A leucine near the end of a helix, with two aspartates just before it in the chain, gives this site its character: a greasy side chain right beside negative charge. It belongs to the target, a DUF86 domain-containing protein from Thermococci, against which mutants of a 63-residue minibinder were ranked. Every structure described here, and every gain, loss or tie, was estimated by computation rather than measured.

Target sequence: MNVEYIVESIELIKEAMPDSLEEFKLMGLAKDGIYKRLEFAIQALLEGLSELGRKREIIALSYSDLIRSLEEKGILPKETAEKAEFLAQLREVLIYDYDLMNDEIAFRNMEEYIEYVRELLEFLRGVEG

Starting binder: GLQDAIRRIRAIVRRAADSKDATGAGDAAQAVVDSDDNTPAEKAELRRVVKRLTTVYLKLLER

The predicted pose of the binder on its target:
Amino acid sequence: MNVEYIVESIELIKEAMPDSLEEFKLMGLAKDGIYKRLEFAIQALLEGLSELGRKREIIALSYSDLIRSLEEKGILPKETAEKAEFLAQLREVLIYDYDLMNDEIAFRNMEEYIEYVRELLEFLRGVEG
Amino acid sequence: GLQDAIRRIRAIVRRAADSKDATGAGDAAQAVVDSDDNTPAEKAELRRVVKRLTTVYLKLLER
């Protein structure tokens, strides 16, 4: 799992986020960059979960199946599994339904999204170490 | 067909997100999935579409 990449992505998003929704709506391509960095950070975390699953000999057909299997085996706590599943679904919206990204919802919740990323990262670092 | 069902689900979610009113949106999306016009394979794909959109948007509108 690329820890430095995930940490850098969190920092870049936090630095780029403006103080107001009006500013966020006016960012143009810089807003797309924020959404793309969020997608990249989530992808890196899900790859870390896949590595954990492989070490536990879990065969999964999707990230949702992987997360559920890790929870069922007692490897992921319920609360962590719920946050991981949210991030997995958010990543799919960013990839497949990008035109549905609502700027107000994203602005109001970006700190929560980043916090979920940080929490899952710290969990995965704790299991490794 | 399947693309029309996806288009209807996306329209339901877009309206709920834009208006900040998710009243009935989950039920309406589920009704599109449950239509007798959908094969079992189509329903499975539609459930995935509904799951990701409701997870990200409709639950957030309740906050």

The starting binder laid its third helix across the target's F86, L90, V93, L100 and I105, while arginines on its first helix reached the target's D97 and D99. Each mutant was made from, and compared with, the best design up to that point, called the parent sequence. All replacements were in the binder.

## D18Y

D18, on the first helix, only grazed the target's N102. With tyrosine in its place, predicted affinity decreased sharply. No reliable binding pose emerged, so contacts could not explain the loss, though the ring may have been too bulky for this spot.

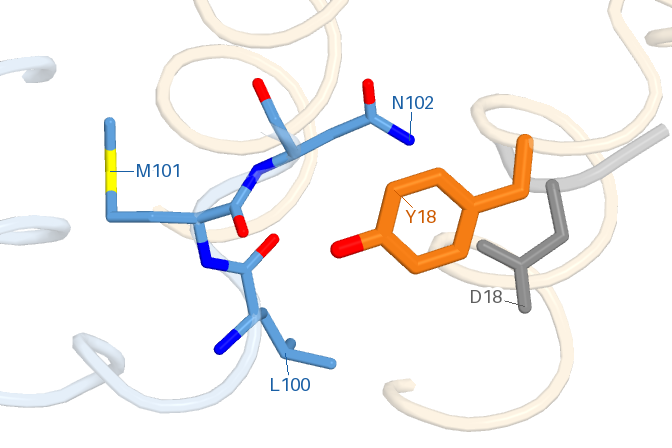
D18Y is laid onto the earlier design's pose, with the old side chain in gray, the new one in orange and the target's L100, M101 and N102 in blue. Here and below, any dashes link polar atoms that lie close in one sampled model; a bond that most other predictions lack is treated as absent in the text.

## A17I

Next door, A17 made glancing contact with the target's N102 and I105. Replacing it with isoleucine was expected to help, and this mutant became the parent sequence. I17 rested against N102, probably filling space that alanine had left open. Elsewhere, the binder's R63 gained a hydrogen bond to target N109, while Y57 and L61 lost their packing against target M101 and I105, respectively.

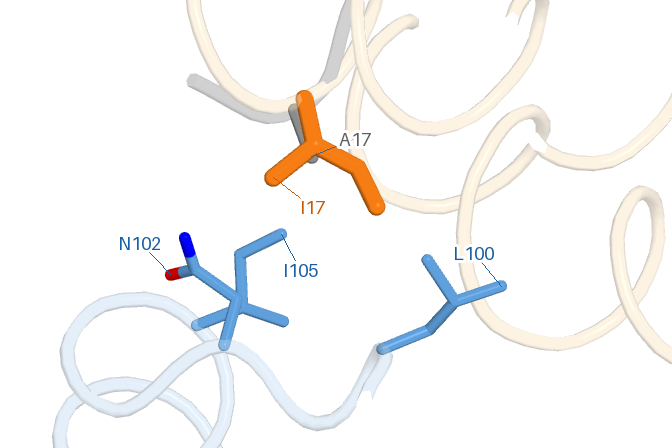
A17I is shown beside the target's L100, N102 and I105.

## V56I/L60P

On the third helix, V56 touched the target's Q89, L90 and V93, and L60 touched its F86 and Y113. Introducing isoleucine and proline together was predicted to boost binding, and both were carried forward.

I56 kept valine's partners and also reached F86, while P60 lay against target I105. Nearby contacts rearranged, with the binder's Y57 regaining target M101 and L61 regaining I105. Isoleucine's extra carbon may have filled the hydrophobic patch more fully, but neither replacement was tested alone, so the credit belonged to the pair.

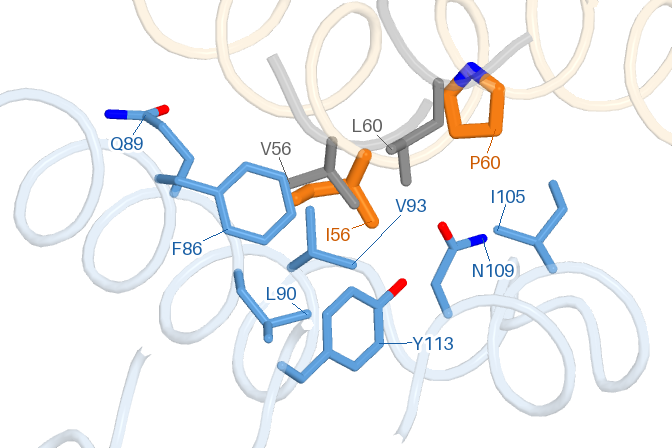
V56I/L60P appears among the target's F86, Q89, L90, V93, I105 and Y113.

## L61Y

L61, near the end of the third helix, leaned on the target's I105. The tyrosine mutant was expected to be a much weaker binder. Y61 still touched I105, so the contacts left the drop unexplained.

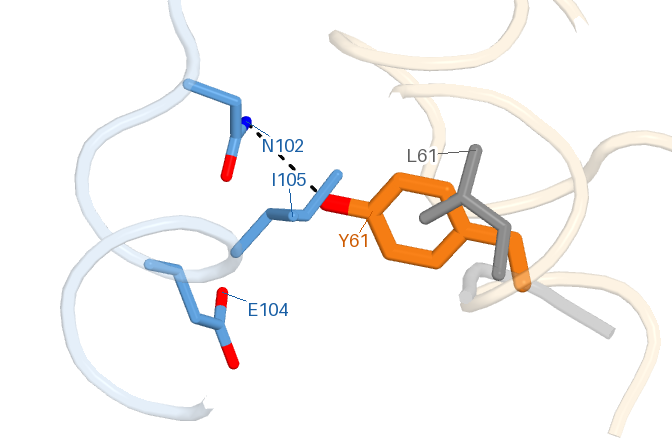
L61Y is shown with the target's N102, E104 and I105.

## I56L

I56 sat among the target's F86, Q89, L90 and V93. Exchanging it for its isomer leucine was predicted to diminish binding greatly, and the mutant could not be placed on the target with confidence. The two residues share a size and differ in where they branch, which suggested that this patch was sensitive to shape.

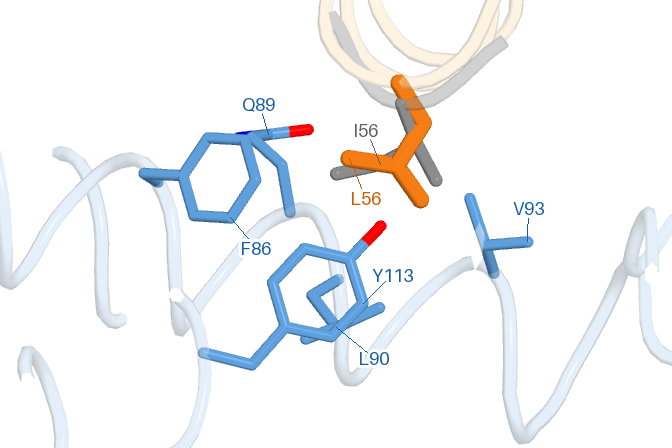
I56L is drawn against the target's F86, Q89, L90 and V93.

## L53Y/L61R

Two leucines changed here: L53, which touched the target's D97, became tyrosine, and L61, which touched its I105, became arginine. The combination was expected to hurt badly, and it gave no trustworthy pose. A ring crowding D97 or a charge beside nonpolar I105 could have been responsible, but the effects could not be separated.

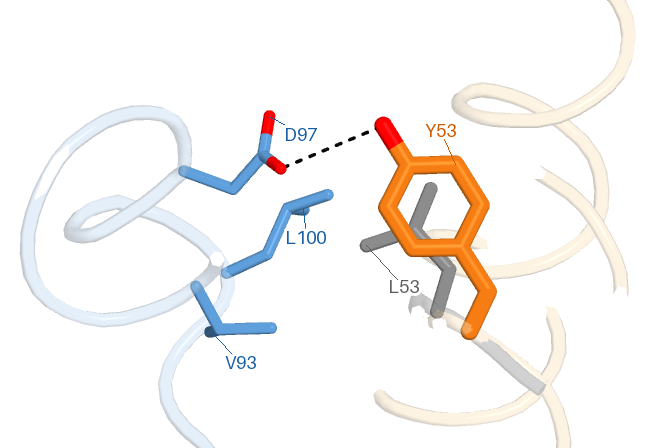
L53Y is shown near the target's V93, D97 and L100.

## Y57Q/P60M

This mutant put glutamine at 57 and methionine at 60. Y57 had covered the target's V93, L100 and M101 and hydrogen-bonded to the backbone of D97 and M101, while P60 had met target I105. Predicted affinity decreased steeply, and the binding pose became uncertain. A polar amide would plausibly suit those hydrophobic neighbors poorly, although the methionine may also have contributed.

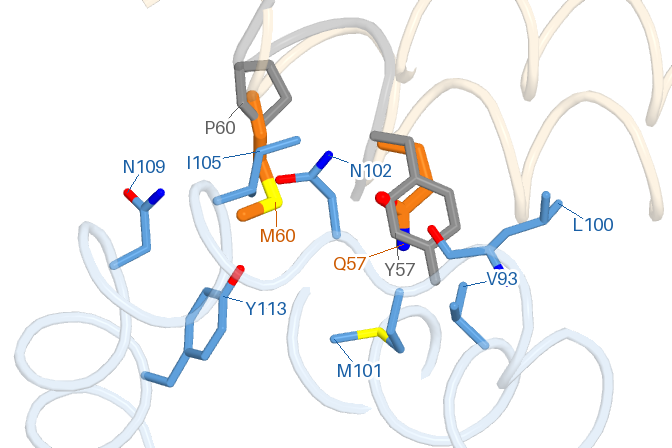
Y57Q/P60M appears with the target's V93, L100, M101 and I105.

## L53K

L53, lying against the target's D97, was next changed to lysine alone. This was predicted to diminish binding severely, and no dependable complex was modelled. Lysine beside aspartate looks like a ready salt bridge, but the target's V93 and L100 were also close, and partly burying a charge there may have cost more than pairing could repay.

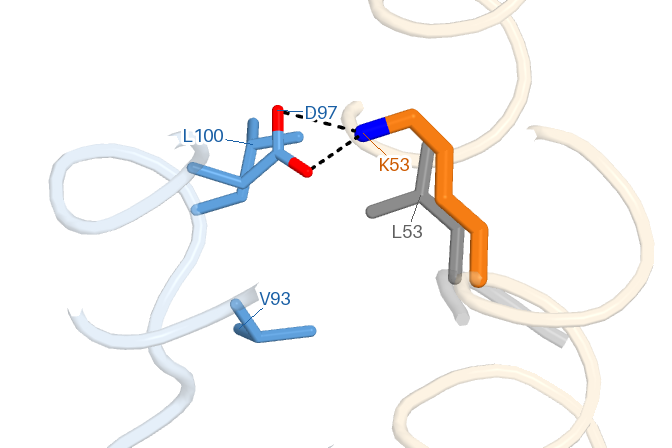
L53K is drawn beside the target's V93, D97 and L100.

## R14N

From the first helix, R14 formed a salt bridge with the target's D99, hydrogen-bonded to its backbone and lay along L100. Shortening it to asparagine was expected to hurt. N14 lost the links to D99 and only brushed L100. Arginine probably suited this spot because it offered both a charged tip for the aspartate and a long stem for the leucine.

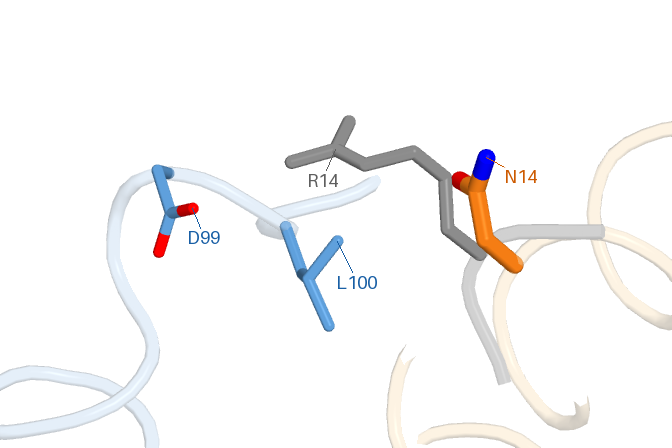
R14N is shown with the target's D99 and L100.

## R10V/K20Q

Valine and glutamine replaced two positive residues. R10 had bridged the target's D97 and D99, bonded to the backbone of Y96 and touched L100, while K20, in a loop, had paired with target E104. The result was expected to be a far weaker binder.

V10 retained only L100, Q20 found no lasting partner, and the binder shifted, costing R14 its salt bridge to D99. Removing positive charge opposite an acidic surface was the likely cause, with each replacement's share unknown.

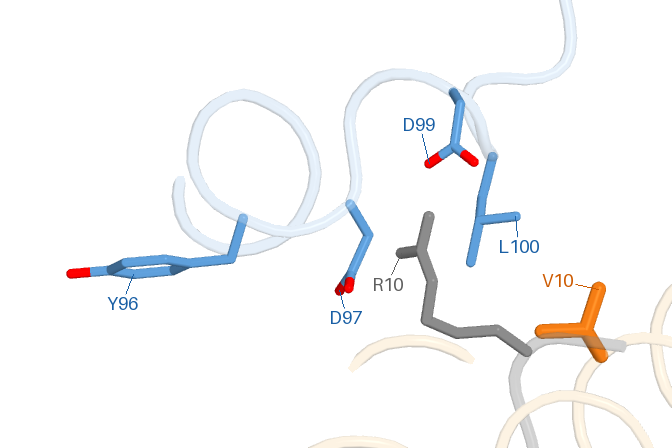
R10V appears near the target's Y96, D97, D99 and L100.

## R52E

R52 stretched over the target's Q89, E92, V93 and Y96, with salt bridges to E92 and D97 and a backbone hydrogen bond to Q89. Reversing its charge with glutamate brought a large decrease in predicted affinity. No convincing pose remained, presumably because the former acidic partners now repelled this position.

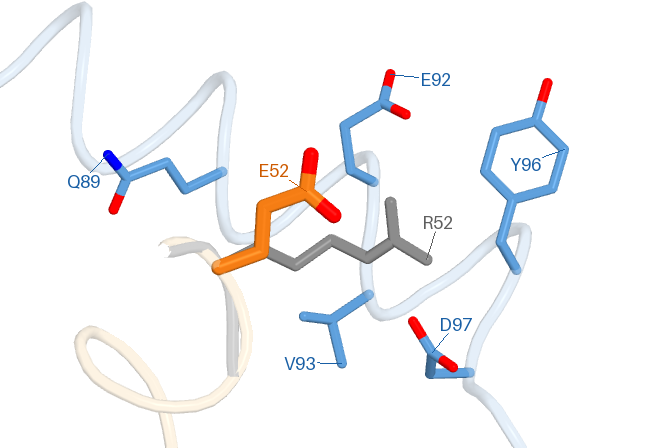
R52E is drawn among the target's Q89, E92, V93, Y96 and D97.

## Y57F

Phenylalanine removed just the hydroxyl from Y57, which had touched the target's V93, L100 and M101 and bonded to the backbone of D97 and M101. Predicted affinity increased greatly, making this the new parent sequence.

F57 kept the same hydrophobic partners without the hydrogen bonds, and the binder's L53 regained target L100. A hydroxyl must shed water to enter an interface, and here its bonds may not have covered that cost.

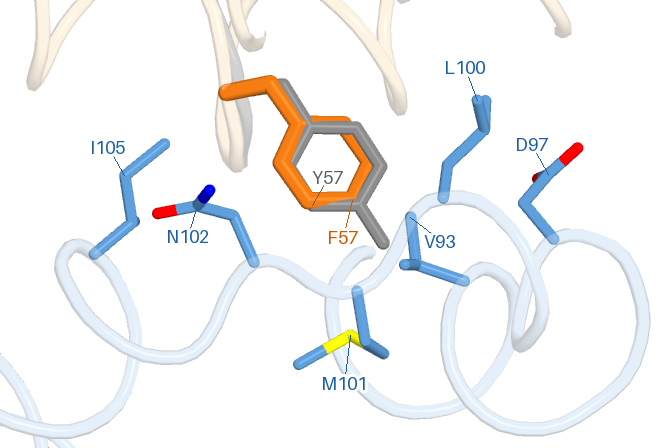
Y57F is shown with the target's V93, D97, L100 and M101.

## K59E

K59, on the third helix, had no consistent contact with the target. Switching it to glutamate left predicted affinity about the same, and the parent sequence kept lysine. E59 found no partner either, which was probably why this charge reversal was tolerated.

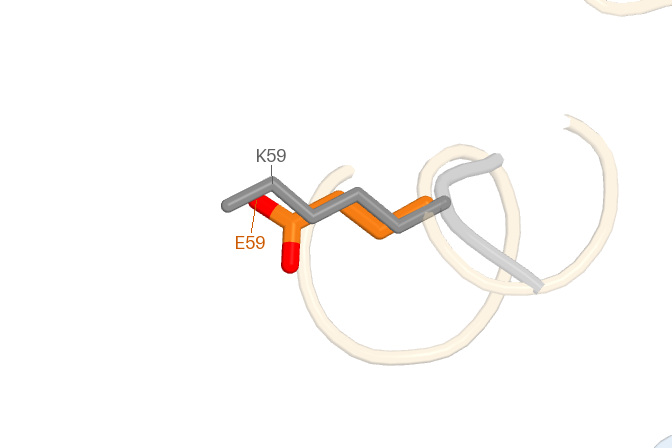
K59E is shown with no target residue near enough to draw.

## R52Q

R52, the partner of the target's E92 and D97, was this time replaced with neutral glutamine. The change was expected to hurt a great deal. Q52 still touched Q89 and E92 but lost the salt bridges and the reach to V93 and Y96, and the binder's K51 let go of target E85. Avoiding repulsion was apparently not enough: the position seemed to need arginine's charge, length or both.

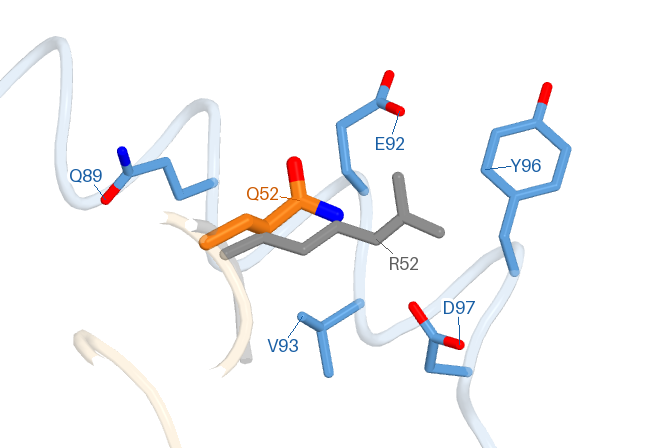
R52Q appears beside the target's Q89, E92, V93, Y96 and D97.

## I56M

Methionine took the place of I56 amid the target's F86, Q89, L90 and V93. The mutant was expected to be a weaker binder. M56 reached the same residues, although the binder's R52 lost its backbone hydrogen bond to Q89. As with leucine, a hydrophobic side chain of another shape seemed to fit less well than isoleucine, which branches close to the backbone.

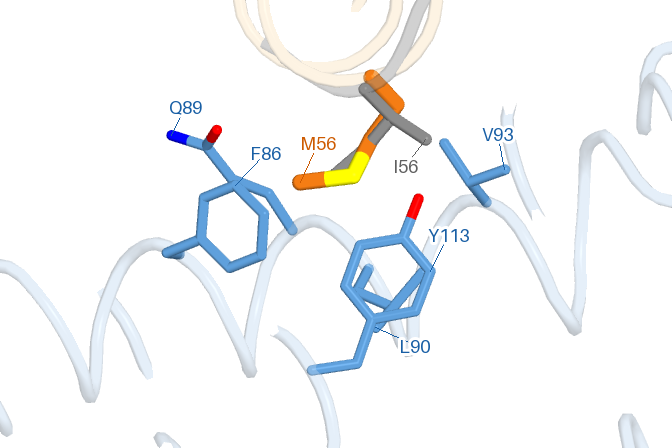
I56M is drawn against the target's F86, Q89, L90 and V93.

## K20R

K20 formed a salt bridge with the target's E104. Arginine there was expected neither to help nor to hurt appreciably, and it was not adopted. R20 preserved the bridge while coming near the like-charged target K25, so either positive residue appeared to serve.

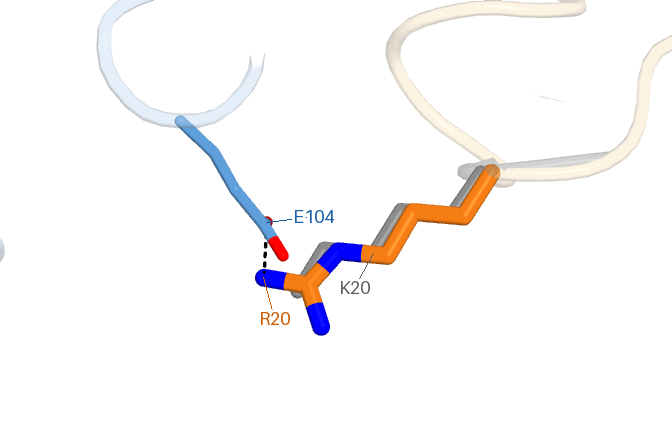
K20R is shown with the target's E104.

## L53H/I56T

Histidine replaced L53, which touched the target's D97 and L100, and threonine replaced I56, which touched its F86, Q89, L90 and V93. Together they were predicted to diminish binding heavily.

H53 kept leucine's partners and added a hydrogen bond to D97, and the binder's R63 gained a salt bridge to target E112, but T56 held only V93. Lost hydrophobic packing probably outweighed the new polar contacts, though histidine may have carried its own cost.

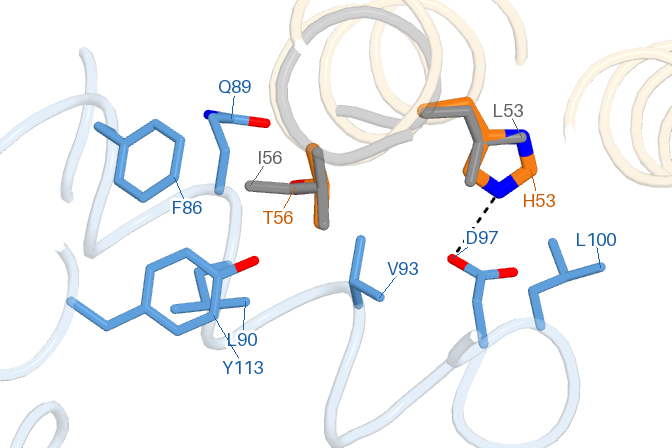
L53H/I56T appears among the target's F86, Q89, L90, V93, D97 and L100.

## F57V

F57 covered the target's V93, L100 and M101. Trimming it to valine made little difference to predicted affinity, and the parent sequence stood. V57 only skimmed target L100 and I105, but the binder's V13 and I17 now met L100, and I56 reached M101. These neighbors may have compensated for the missing ring, suggesting that nonpolar character mattered more here than aromaticity.

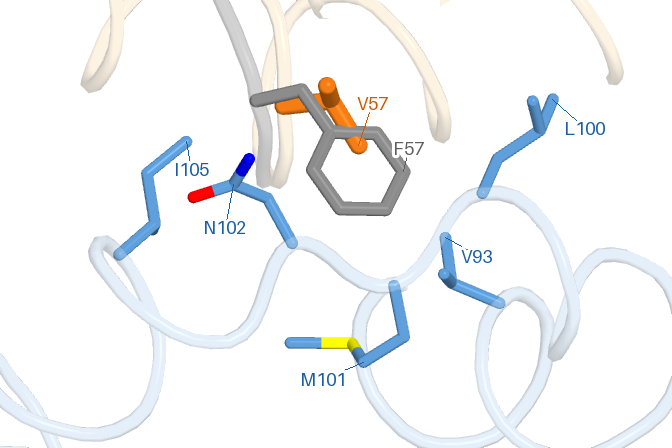
F57V is drawn beside the target's V93, L100, M101 and I105.

## What the target wants

The best design overall was A17I/V56I/Y57F/L60P, which had a confidently modelled interface and was expected to be a much stronger binder than the start.

Final binder: GLQDAIRRIRAIVRRAIDSKDATGAGDAAQAVVDSDDNTPAEKAELRRVVKRLTTIFLKPLER

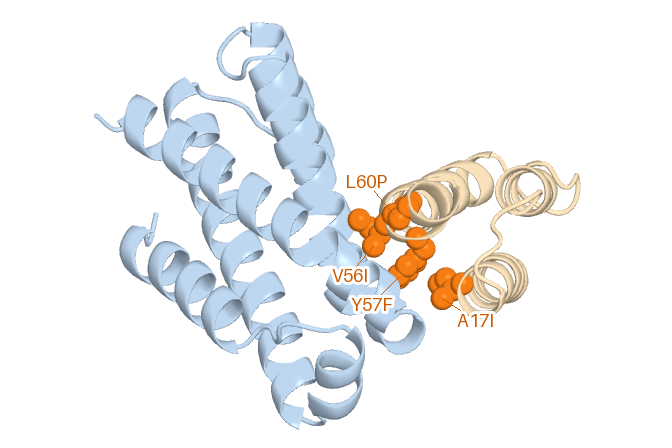
The whole final complex is shown with the target in pale blue, the binder in pale orange and the side chains that differ from the start as orange spheres.

The predictions favored a nonpolar center on the binder's third helix. Position 56 did best as isoleucine against the target's F86, L90 and V93, and position 53 as leucine beside its D97 and L100. Position 57 accepted phenylalanine or valine. At the edges, I17 met target N102, and P60 and L61 met target I105, although proline's own contribution was never isolated.

Around that center, the predictions favored long, positive side chains facing the target's acids: R52 for E92 and D97, and R14 for D99. R10, paired with target D97 and D99, and lysine or arginine at 20, paired with target E104, fitted the same pattern, though their charges were only removed together. The changes to avoid, by these estimates, were neutralizing or reversing those charges, putting polar groups into the center, reshaping position 56, and introducing tyrosine at 18 or 61.